# Side-chain changes in an antibody Fv designed against KhpA

The target was the RNA-binding protein KhpA from Bacillaceae.

Target sequence: MGQTIELVKTLVKALVEHPEEVHVTEQVQEREVRFRLTVHPEDIRHVIGRRGRTIQAIRTVVAAAMASPGMRIHLEVHQREGVEE

Starting Fv, with heavy and light chains each numbered sequentially: VH: DVQLQESGPSLVKPSQTLSLTCSVTGDSVTSHERSWIRKFPGNRLEYMGFVSRRGRISYNPSLKSRISITRDTSKNQYYLDLNSVTTEDTATYYCANGGIKYWGQGTLVTVSA VL: DIVLTQSPATLSVTPGNSVSLSCRASQSVQKLLHWYQQKSHESPRLLIKYATQSLSGIPSRFSGSGSGTDFTLSINSVETEDFGMYFCQQEDGDYLTFGGGTKLEIK

Here is the predicted structure of the unmutated complex.
């Protein structure tokens, strides 16, 4: 589980223009893990990608790495509040 | 505060290269994506392209063979070159930052023989 | 690439009334759609980002809704300072496009 959050951070930092602004938290529930991704406002589109393909690819890789059948993965992308745009 | 200011010729002849400069103050030119947008007579806006914070270039496909966007960190400026212009390139040209939140005042460029 | 169709092209309204402006995308742009206002002789001003998020300093009478292909900018109780052009813009991928605009004018 802790290794999975580092994978998410690594993938997101590689995609964005402001890797120093990337922050990831996770919240685990019985059948679900939620990763809250906070990025620079300019980088929202880089994480989501055309037609959502980038964030879906991240979800697919993270789900495979978790080796936890039946666990739903949610990736929520938020902009960093208070960061000068 | 961040300010973007376009400069360059107001009149360019057909077949020449249109060259514009955007001067950035209050921010480093490398702190954000830097873009060029133009507004044609009749109020149509066209996104031309950008240079990313890390130097990645992306151009509007309709302009790809004619456009170049570059930057100079020592002068805190970035540039638009548009080759082989025609009268259809007459427009007001704006520089803007990555989220297109900060825009310059715009500079009218007329392409005329 | 992705075409944004704004309707109506012109919208005449008496101040105090509410209006809705439409932007339709030729394919899904998810929530990567933004709204701009441009008044005469001014540069565009960003009002709403990511379909629904108002920028600081934008009057609360402006709101956005929608996702995917159908988006709406709503202005409750239009004020005289609101007249001008409104553009939607998408950023799904590397090539940003704008809609053709809606002119909001006094009736």
């Amino acid at each position: 589980m802790g290794q999975t959050i580092e994978l998410v951070k690594t993938l997101v930092k590689a995609l964005v223009e402001h890797p120093e602004e990337v922050h990831v938290t996770e919240q685990v529930q019985e059948r679900e893990v939620r990763f809250r991704l906070t990025v620079h406002p300019e980088d929202i589109r880089h994480v989501i990608g055309r037609r959502g393909r980038t964030i879906q690819a991240i979800r697919t890789v993270v789900a495979a790495a978790m080796a936890s059948p039946g666990m739903r993965i949610h990736l929520e992308v938020h902009q960093r509040e208070g960061v000068e745009e | 505060d961040v300010q973007l200011q376009e400069s360059g010729p107001s009149l360019v002849k057909p077949s020449q290269t249109l060259s514009l400069t955007c001067s950035v103050t209050g921010d480093s030119v490398t702190s954000h994506e830097r873009s060029w947008i133009r507004k044609f007579p009749g109020n149509r806006l066209e996104y031309m392209g950008f240079v990313s914070r890390r130097g990645r270039i992306s151009y509007n496909p309709s302009l790809k063979s004619r456009i170049s966007i570059t930057r100079d960190t020592s002068k805190n400026q970035y540039y638009l070159d548009l080759n082989s212009v025609t009268t259809e390139d007459t427009a007001t040209y704006y520089c803007a930052n990555g989220g297109i939140k900060y825009w310059g005042q715009g500079t009218l460029v007329t392409v005329s023989a | 690439d992705i075409v944004l169709t704004q309707s109506p092209a012109t919208l005449s309204v008496t101040p105090g009334n509410s209006v809705s402006l439409s932007c339709r995308a030729s394919q899904s742009v998810q929530k990567l759609l933004h709204w701009y206002q441009q008044k005469s002789h001014e540069s565009p001003r960003l009002l709403i980002k990511y379909a629904t998020q108002s920028l600081s300093g934008i009057p609360s009478r402006f709101s956005g809704s929608g996702s995917g292909t159908d988006f709406t900018l709503s202005i409750n109780s239009v004020e005289t300072e609101d007249f001008g052009m409104y553009f939607c813009q998408q950023e799904d991928g590397d090539y940003l496009t704008f809609g053709g605009g809606t002119k909001l004018e006094i009736k």

All structures and all effects on binding came from computation, not experiment.

## Candidate 1

Heavy Ser52→His, light Gln30→Val and light Asp92→Gln were together predicted to weaken binding relative to the starting design, which remained the parent. Heavy Ser52 had hydrogen-bonded to target Glu17, while both light residues had hydrogen-bonded to the backbone of the target's Gly49–Gly52 loop. Valine cannot form such side-chain bonds, and glutamine removed a negative charge beside target Arg50. The candidate could not be placed reliably, and no single change could be blamed.

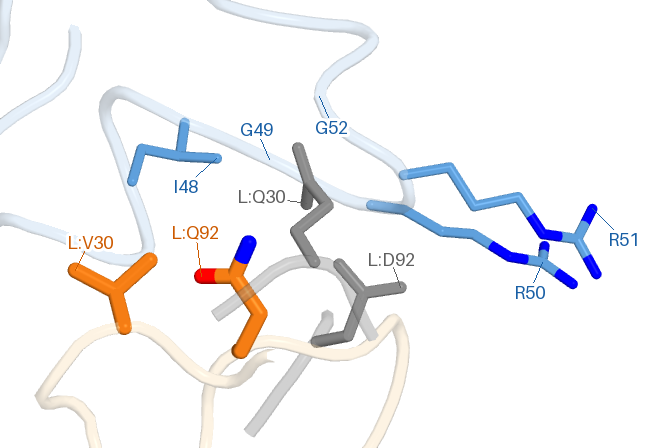
Light Asp92→Gln and Gln30→Val beside target Arg50 and Arg51, with old side chains gray, new ones orange and target residues blue. These views use one predicted model apiece and draw its polar contacts as dashes; some don't hold up in repeat predictions, and the text doesn't count them.

## Candidate 2

Heavy Ser52→Arg, in CDR-H2, was predicted to boost binding. Where serine had hydrogen-bonded to target Glu17, arginine formed a salt bridge and also reached target His46, packing against it and hydrogen-bonding to it. Its length and charge probably suited both partners. Elsewhere, heavy Glu33 gained a hydrogen bond to His46 and light Asp94 paired with target Arg45, although light Gln30 lost its bond to target Gly49. This candidate became the parent.

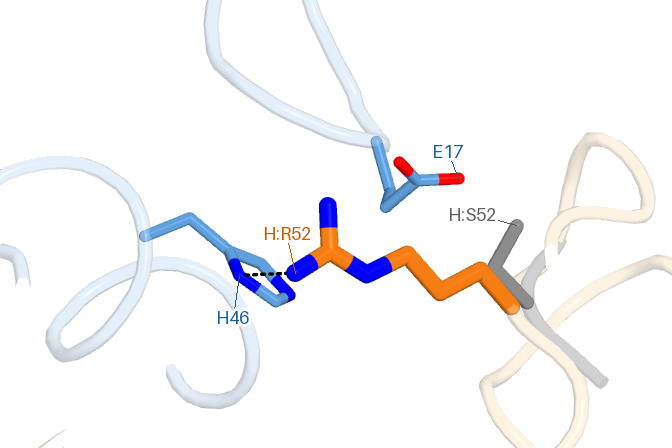
Heavy Ser52→Arg with target Glu17 and His46.

## Candidate 3

With heavy Lys101→Leu and light Asp92→Glu, predicted binding was weaker, and neither was retained. Heavy Lys101 had rested against target Glu85, where leucine offers no complementary charge. Light Asp92 had packed against target Arg50 and bonded to the Arg51 backbone; glutamate kept the charge, but its extra length may have spoiled that fit. No dependable pose emerged to distinguish these possibilities.

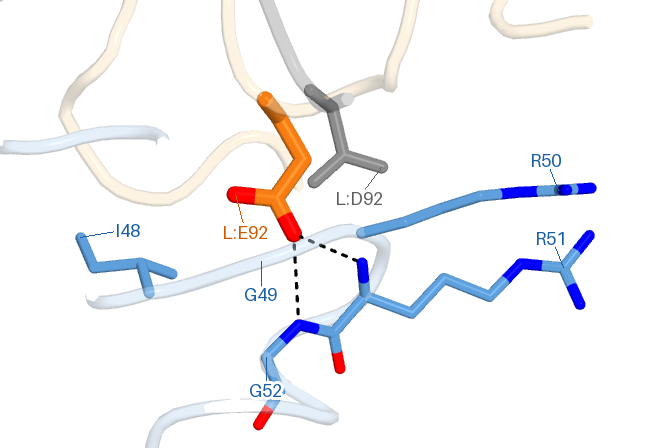
Light Asp92→Glu near target Arg50 and Arg51.

## Candidate 4

Heavy Arg52→Ser combined with light Gln30→Leu left predicted binding about the same, so the parent was kept. Heavy Ser52 again hydrogen-bonded to target Glu17, without arginine's salt bridge or its contact with target His46. Light Leu30, like the glutamine, only grazed target Ile48 and Gly52. Since arginine alone had been favorable, leucine may have offset its removal, though the contacts did not show how.

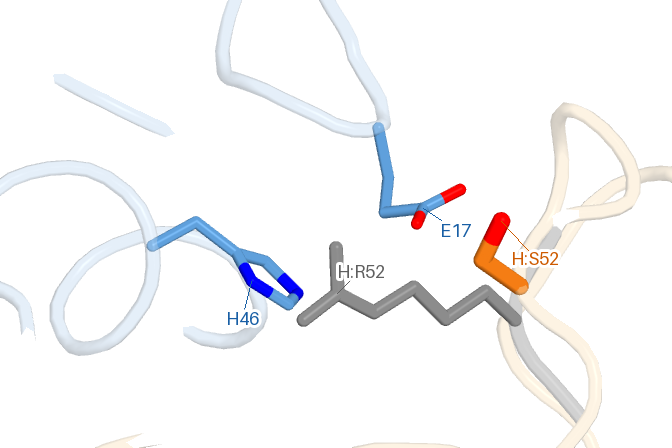
Heavy Arg52→Ser with target Glu17 and His46.

## Candidate 5

Heavy Phe50→Val, Arg53→Glu and Tyr102→Trp were predicted to diminish binding greatly and were discarded. Heavy Arg53 had engaged target Glu17 and His18 and formed a salt bridge with Glu20, so glutamate plausibly introduced repulsion. The other changes shrank the side chain lying against target Arg45 and replaced a tyrosine hydrogen-bonded to target Glu84. The complex was too uncertain to apportion the loss.

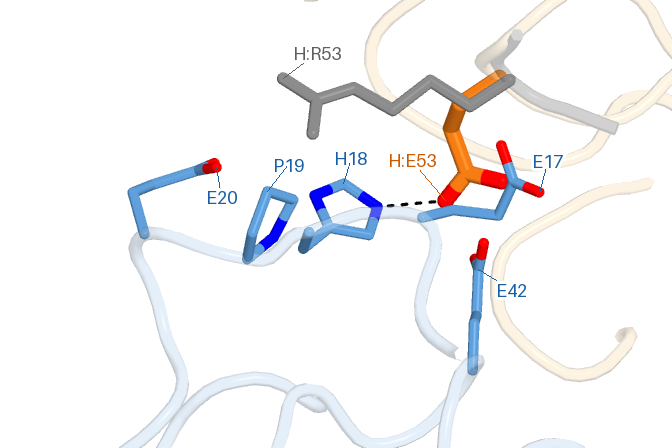
Heavy Arg53→Glu near target Glu17, His18 and Glu20.

## Candidate 6

Two CDR-H3 changes, heavy Lys101→Asn and Tyr102→His, gave weaker predicted binding and were dropped. Both original residues had touched target Glu85, and the tyrosine had hydrogen-bonded to target Glu84. Shorter side chains, without lysine's positive charge, may have engaged this acidic tail less well, but their placement was unresolved.

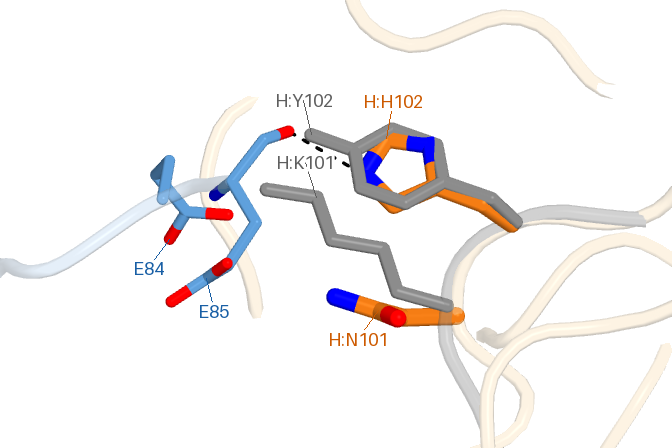
Heavy Lys101→Asn and Tyr102→His beside target Glu84 and Glu85.

## Candidate 7

Predicted binding was far weaker after heavy Glu33→Tyr, Lys101→Met and Tyr102→Asn, and the parent stood. Heavy Glu33, in CDR-H1, had formed a salt bridge with target Arg45 and a hydrogen bond with His46. Tyrosine removed that charge and added bulk, while the other changes again altered the residues facing the target's tail. Without a credible pose, their contributions could not be separated.

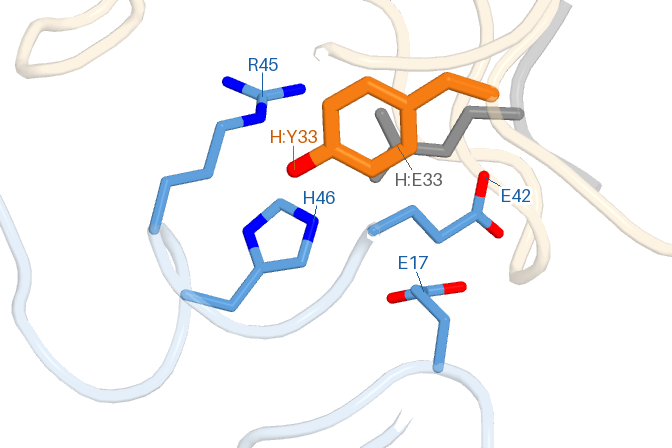
Heavy Glu33→Tyr, overlaid on the parent's pose, with target Glu42, Arg45 and His46.

## Candidate 8

Heavy Glu33→Trp with heavy Arg53→Asn was predicted to weaken binding severely, and the pair was rejected. The original residues had formed salt bridges with target Arg45 and Glu20, respectively, which neither neutral replacement could reproduce. Tryptophan may also have crowded target His46, although the modelled arrangement was too doubtful to confirm this.

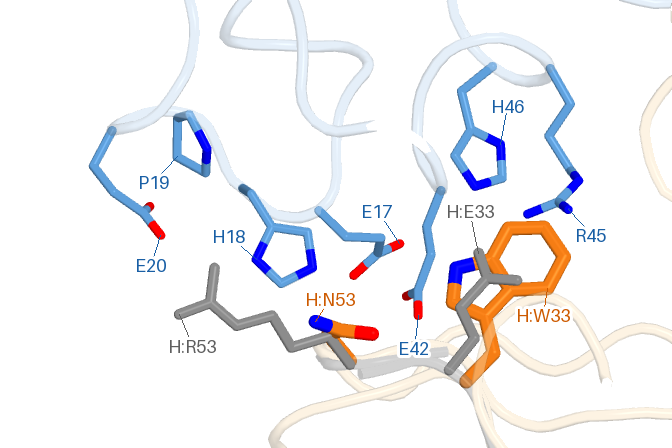
Heavy Glu33→Trp and Arg53→Asn near target Glu20, Arg45 and His46.

## Candidate 9

Heavy Glu33→Gln, light Gln53→Asp and light Glu91→Lys were predicted to diminish binding sharply; none was carried forward. Heavy Glu33 and light Glu91 had both contacted target Arg45, so neutralizing one and reversing the other probably made its surroundings inhospitable. Light Gln53 had hydrogen-bonded to target Gln79, which the shorter aspartate might not reach. No well-defined complex was obtained.

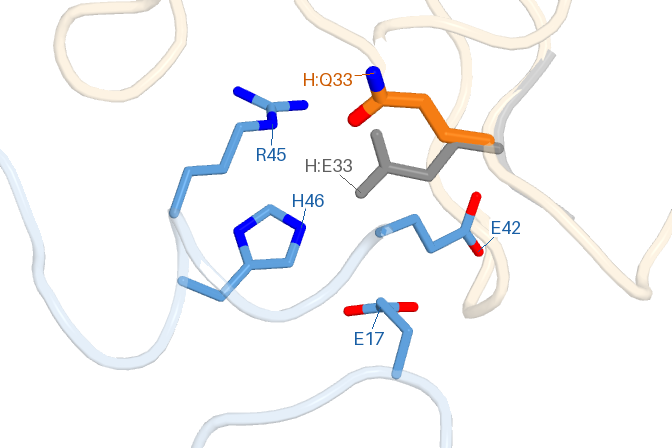
Heavy Glu33→Gln, superimposed on the parent's pose, with target Arg45 and His46.

## Candidate 10

For heavy Arg54→Met with light Gln30→Tyr, predicted binding was much weaker, leaving the parent unchanged. Heavy Arg54 had hydrogen-bonded to the backbone of target Val16, an interaction methionine's side chain is ill equipped to make. Light Gln30 had only brushed the target's Ile48–Gly52 stretch, where a large ring may have fitted poorly. The pose was uncertain, and either change could have been responsible.

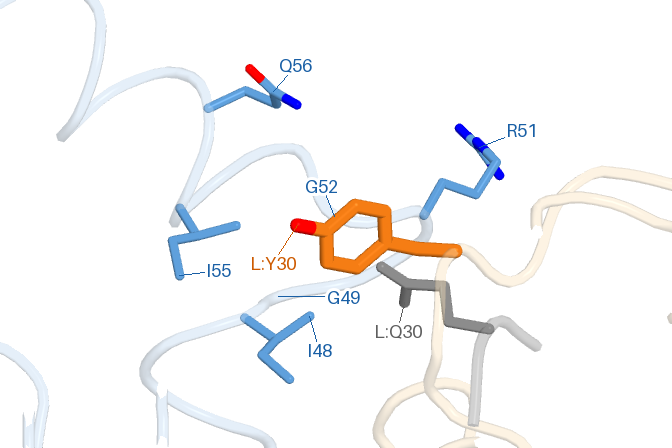
Light Gln30→Tyr near target Ile48, Gly49, Arg51 and Gly52.

## Candidate 11

Heavy His32→Leu, heavy Arg34→Trp and light Gln30→Leu were predicted to strengthen binding, and all entered the parent. Heavy Leu32 lay against target Glu42 as histidine had, heavy position 34 made no persistent target contact before or after, and light Leu30 merely skimmed target Ile48. Elsewhere, light Asp92 gained a salt bridge with target Arg50, while heavy Tyr102 lost its packing against target Glu85. The benefit may have been indirect and could not be assigned to one change.

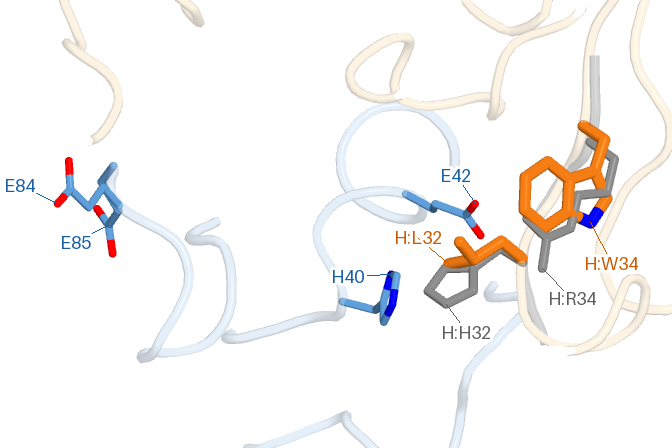
Heavy His32→Leu and Arg34→Trp, shown with target His40 and Glu42.

## Candidate 12

Light Asp92→Tyr alone was predicted to weaken binding drastically and was not kept. This CDR-L3 aspartate had formed a salt bridge with target Arg50 and a hydrogen bond to the Arg51 backbone. The tyrosine variant had no trustworthy pose. Together with the earlier glutamine and glutamate candidates, which carried other changes, the result suggested that a short, acidic side chain suited this basic loop.

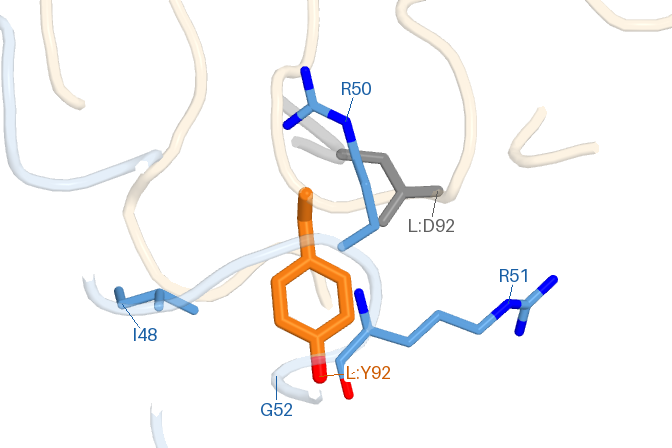
Light Asp92→Tyr beside target Arg50 and Arg51.

## Candidate 13

Predicted binding was stronger with heavy Gly99→Val, light Leu55→Val and light Tyr95→Arg, which formed the next parent. Heavy Gly99 had made no lasting target contact, whereas valine packed against target Pro41 and Glu42, plausibly filling vacant space. Neither new light residue touched the target consistently. The gain came despite loss of the light Lys49 hydrogen bond to target Gln79 and the light Asp92 salt bridge to target Arg50. Heavy Val99 offered the most direct explanation but was not tested alone.

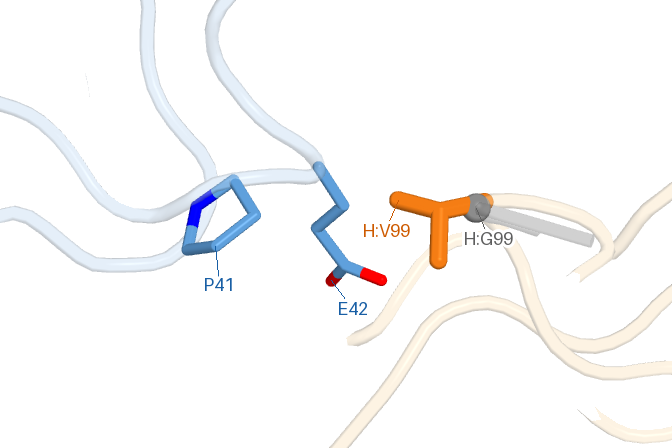
Heavy Gly99→Val with target Pro41 and Glu42.

## Candidate 14

Heavy Ser31→Val, heavy Arg52→Phe and light Asp94→Glu were predicted to diminish binding markedly and were set aside. Phenylalanine could not reproduce the salt bridge from heavy Arg52 to target Glu17, and glutamate lengthened the light-chain residue paired with target Arg45. Heavy Ser31 had made only marginal contact with target His18. With no reliable pose, the cause remained open.

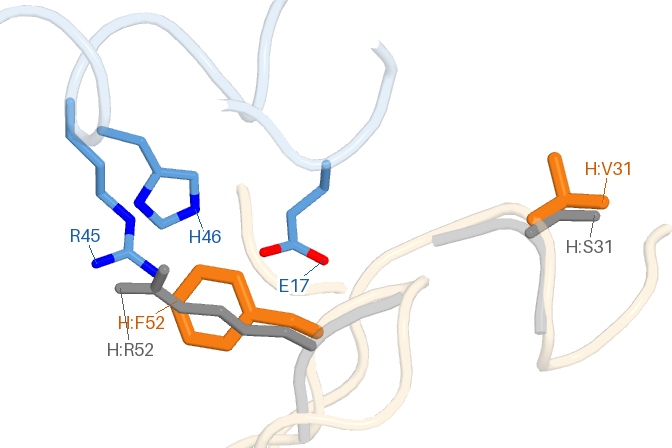
Heavy Arg52→Phe and Ser31→Val, laid onto the parent's pose, with target Glu17, Arg45 and His46.

## Candidate 15

The single change light Asp94→Thr gave far weaker predicted binding, so aspartate stayed. It had formed a salt bridge with target Arg45, which neutral, branched threonine could not maintain. Lost charge or an altered CDR-L3 shape may explain the result, but the variant's position on the target was not established.

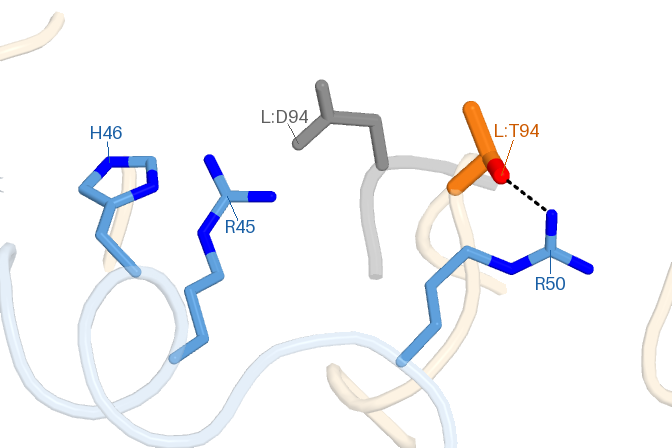
Light Asp94→Thr near target Arg45, His46 and Arg50.

## Candidate 16

Heavy Ile100→Leu with light Leu96→Val was predicted to boost binding, and both were retained. Heavy position 100 stayed without stable target contact, while light Val96, unlike leucine, lightly touched target Arg45. Heavy Glu33 and Phe50 gained packing against target His46, and heavy Arg52 no longer lay close to the like-charged Arg45, suggesting a subtle repacking. However, heavy Glu33 now lay near target Asp43, and light Asp94 lost its salt bridge to Arg45, so that bridge alone was unlikely to explain the preference for aspartate.

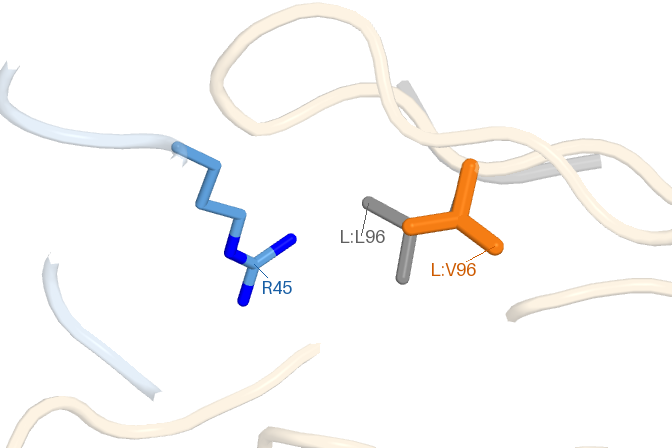
Light Leu96→Val beside target Arg45.

## Final design and the preferences of KhpA

Candidate 16 was the best overall, with a confidently modelled interface and far stronger predicted binding than the starting design. It carried heavy Leu32, Trp34, Arg52, Val99 and Leu100, and light Leu30, Val55, Arg95 and Val96.

Final sequence: VH: DVQLQESGPSLVKPSQTLSLTCSVTGDSVTSLEWSWIRKFPGNRLEYMGFVRRRGRISYNPSLKSRISITRDTSKNQYYLDLNSVTTEDTATYYCANGVLKYWGQGTLVTVSA VL: DIVLTQSPATLSVTPGNSVSLSCRASQSVLKLLHWYQQKSHESPRLLIKYATQSVSGIPSRFSGSGSGTDFTLSINSVETEDFGMYFCQQEDGDRVTFGGGTKLEIK

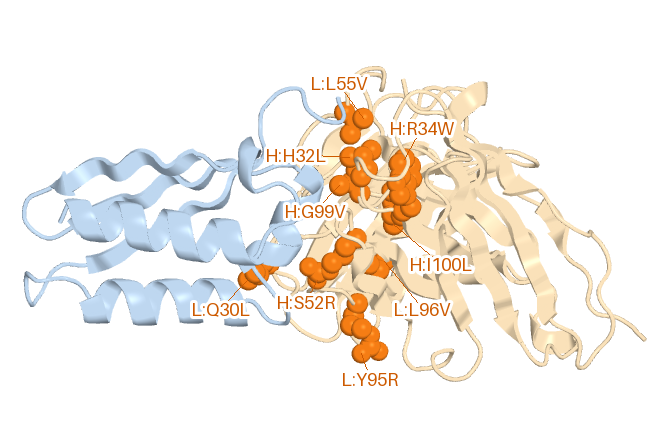
The final complex, with the target pale blue, the binder pale orange and side chains differing from the start as orange spheres.

The predictions favored matching charges across neighboring target patches. The Glu17–Glu20 patch suited long, basic side chains: heavy Arg52 paired with target Glu17 and reached His46, heavy Arg53 paired with target Glu20, and heavy Arg54 lay against Glu17. Target Arg45 suited acidic surroundings, with heavy Glu33 forming the salt bridge and light Glu91 and Asp94 retained. The target's Arg50–Arg51 loop favored the short light Asp92, which paired with both arginines in the final model.

Around these charges, the favored design supplied nonpolar packing: heavy Val99 and Leu32 at target Pro41–Glu42, heavy Phe50 at target Arg45–His46, and light Tyr50 and Leu32 at target Ile44 and Ile48, respectively. Heavy Lys101 and light Lys49 faced the target's acidic tail.

The clearest changes to avoid, each unfavorable alone, were light Asp92→Tyr and Asp94→Thr. Evidence from combined changes also argued against neutralizing heavy Glu33, reversing the charge of heavy Arg53 or light Glu91, replacing heavy Lys101 or Tyr102, and placing rings at heavy 52 or light 30. Overall, the predictions favored preserving the charged core while adjusting hydrophobic residues around it.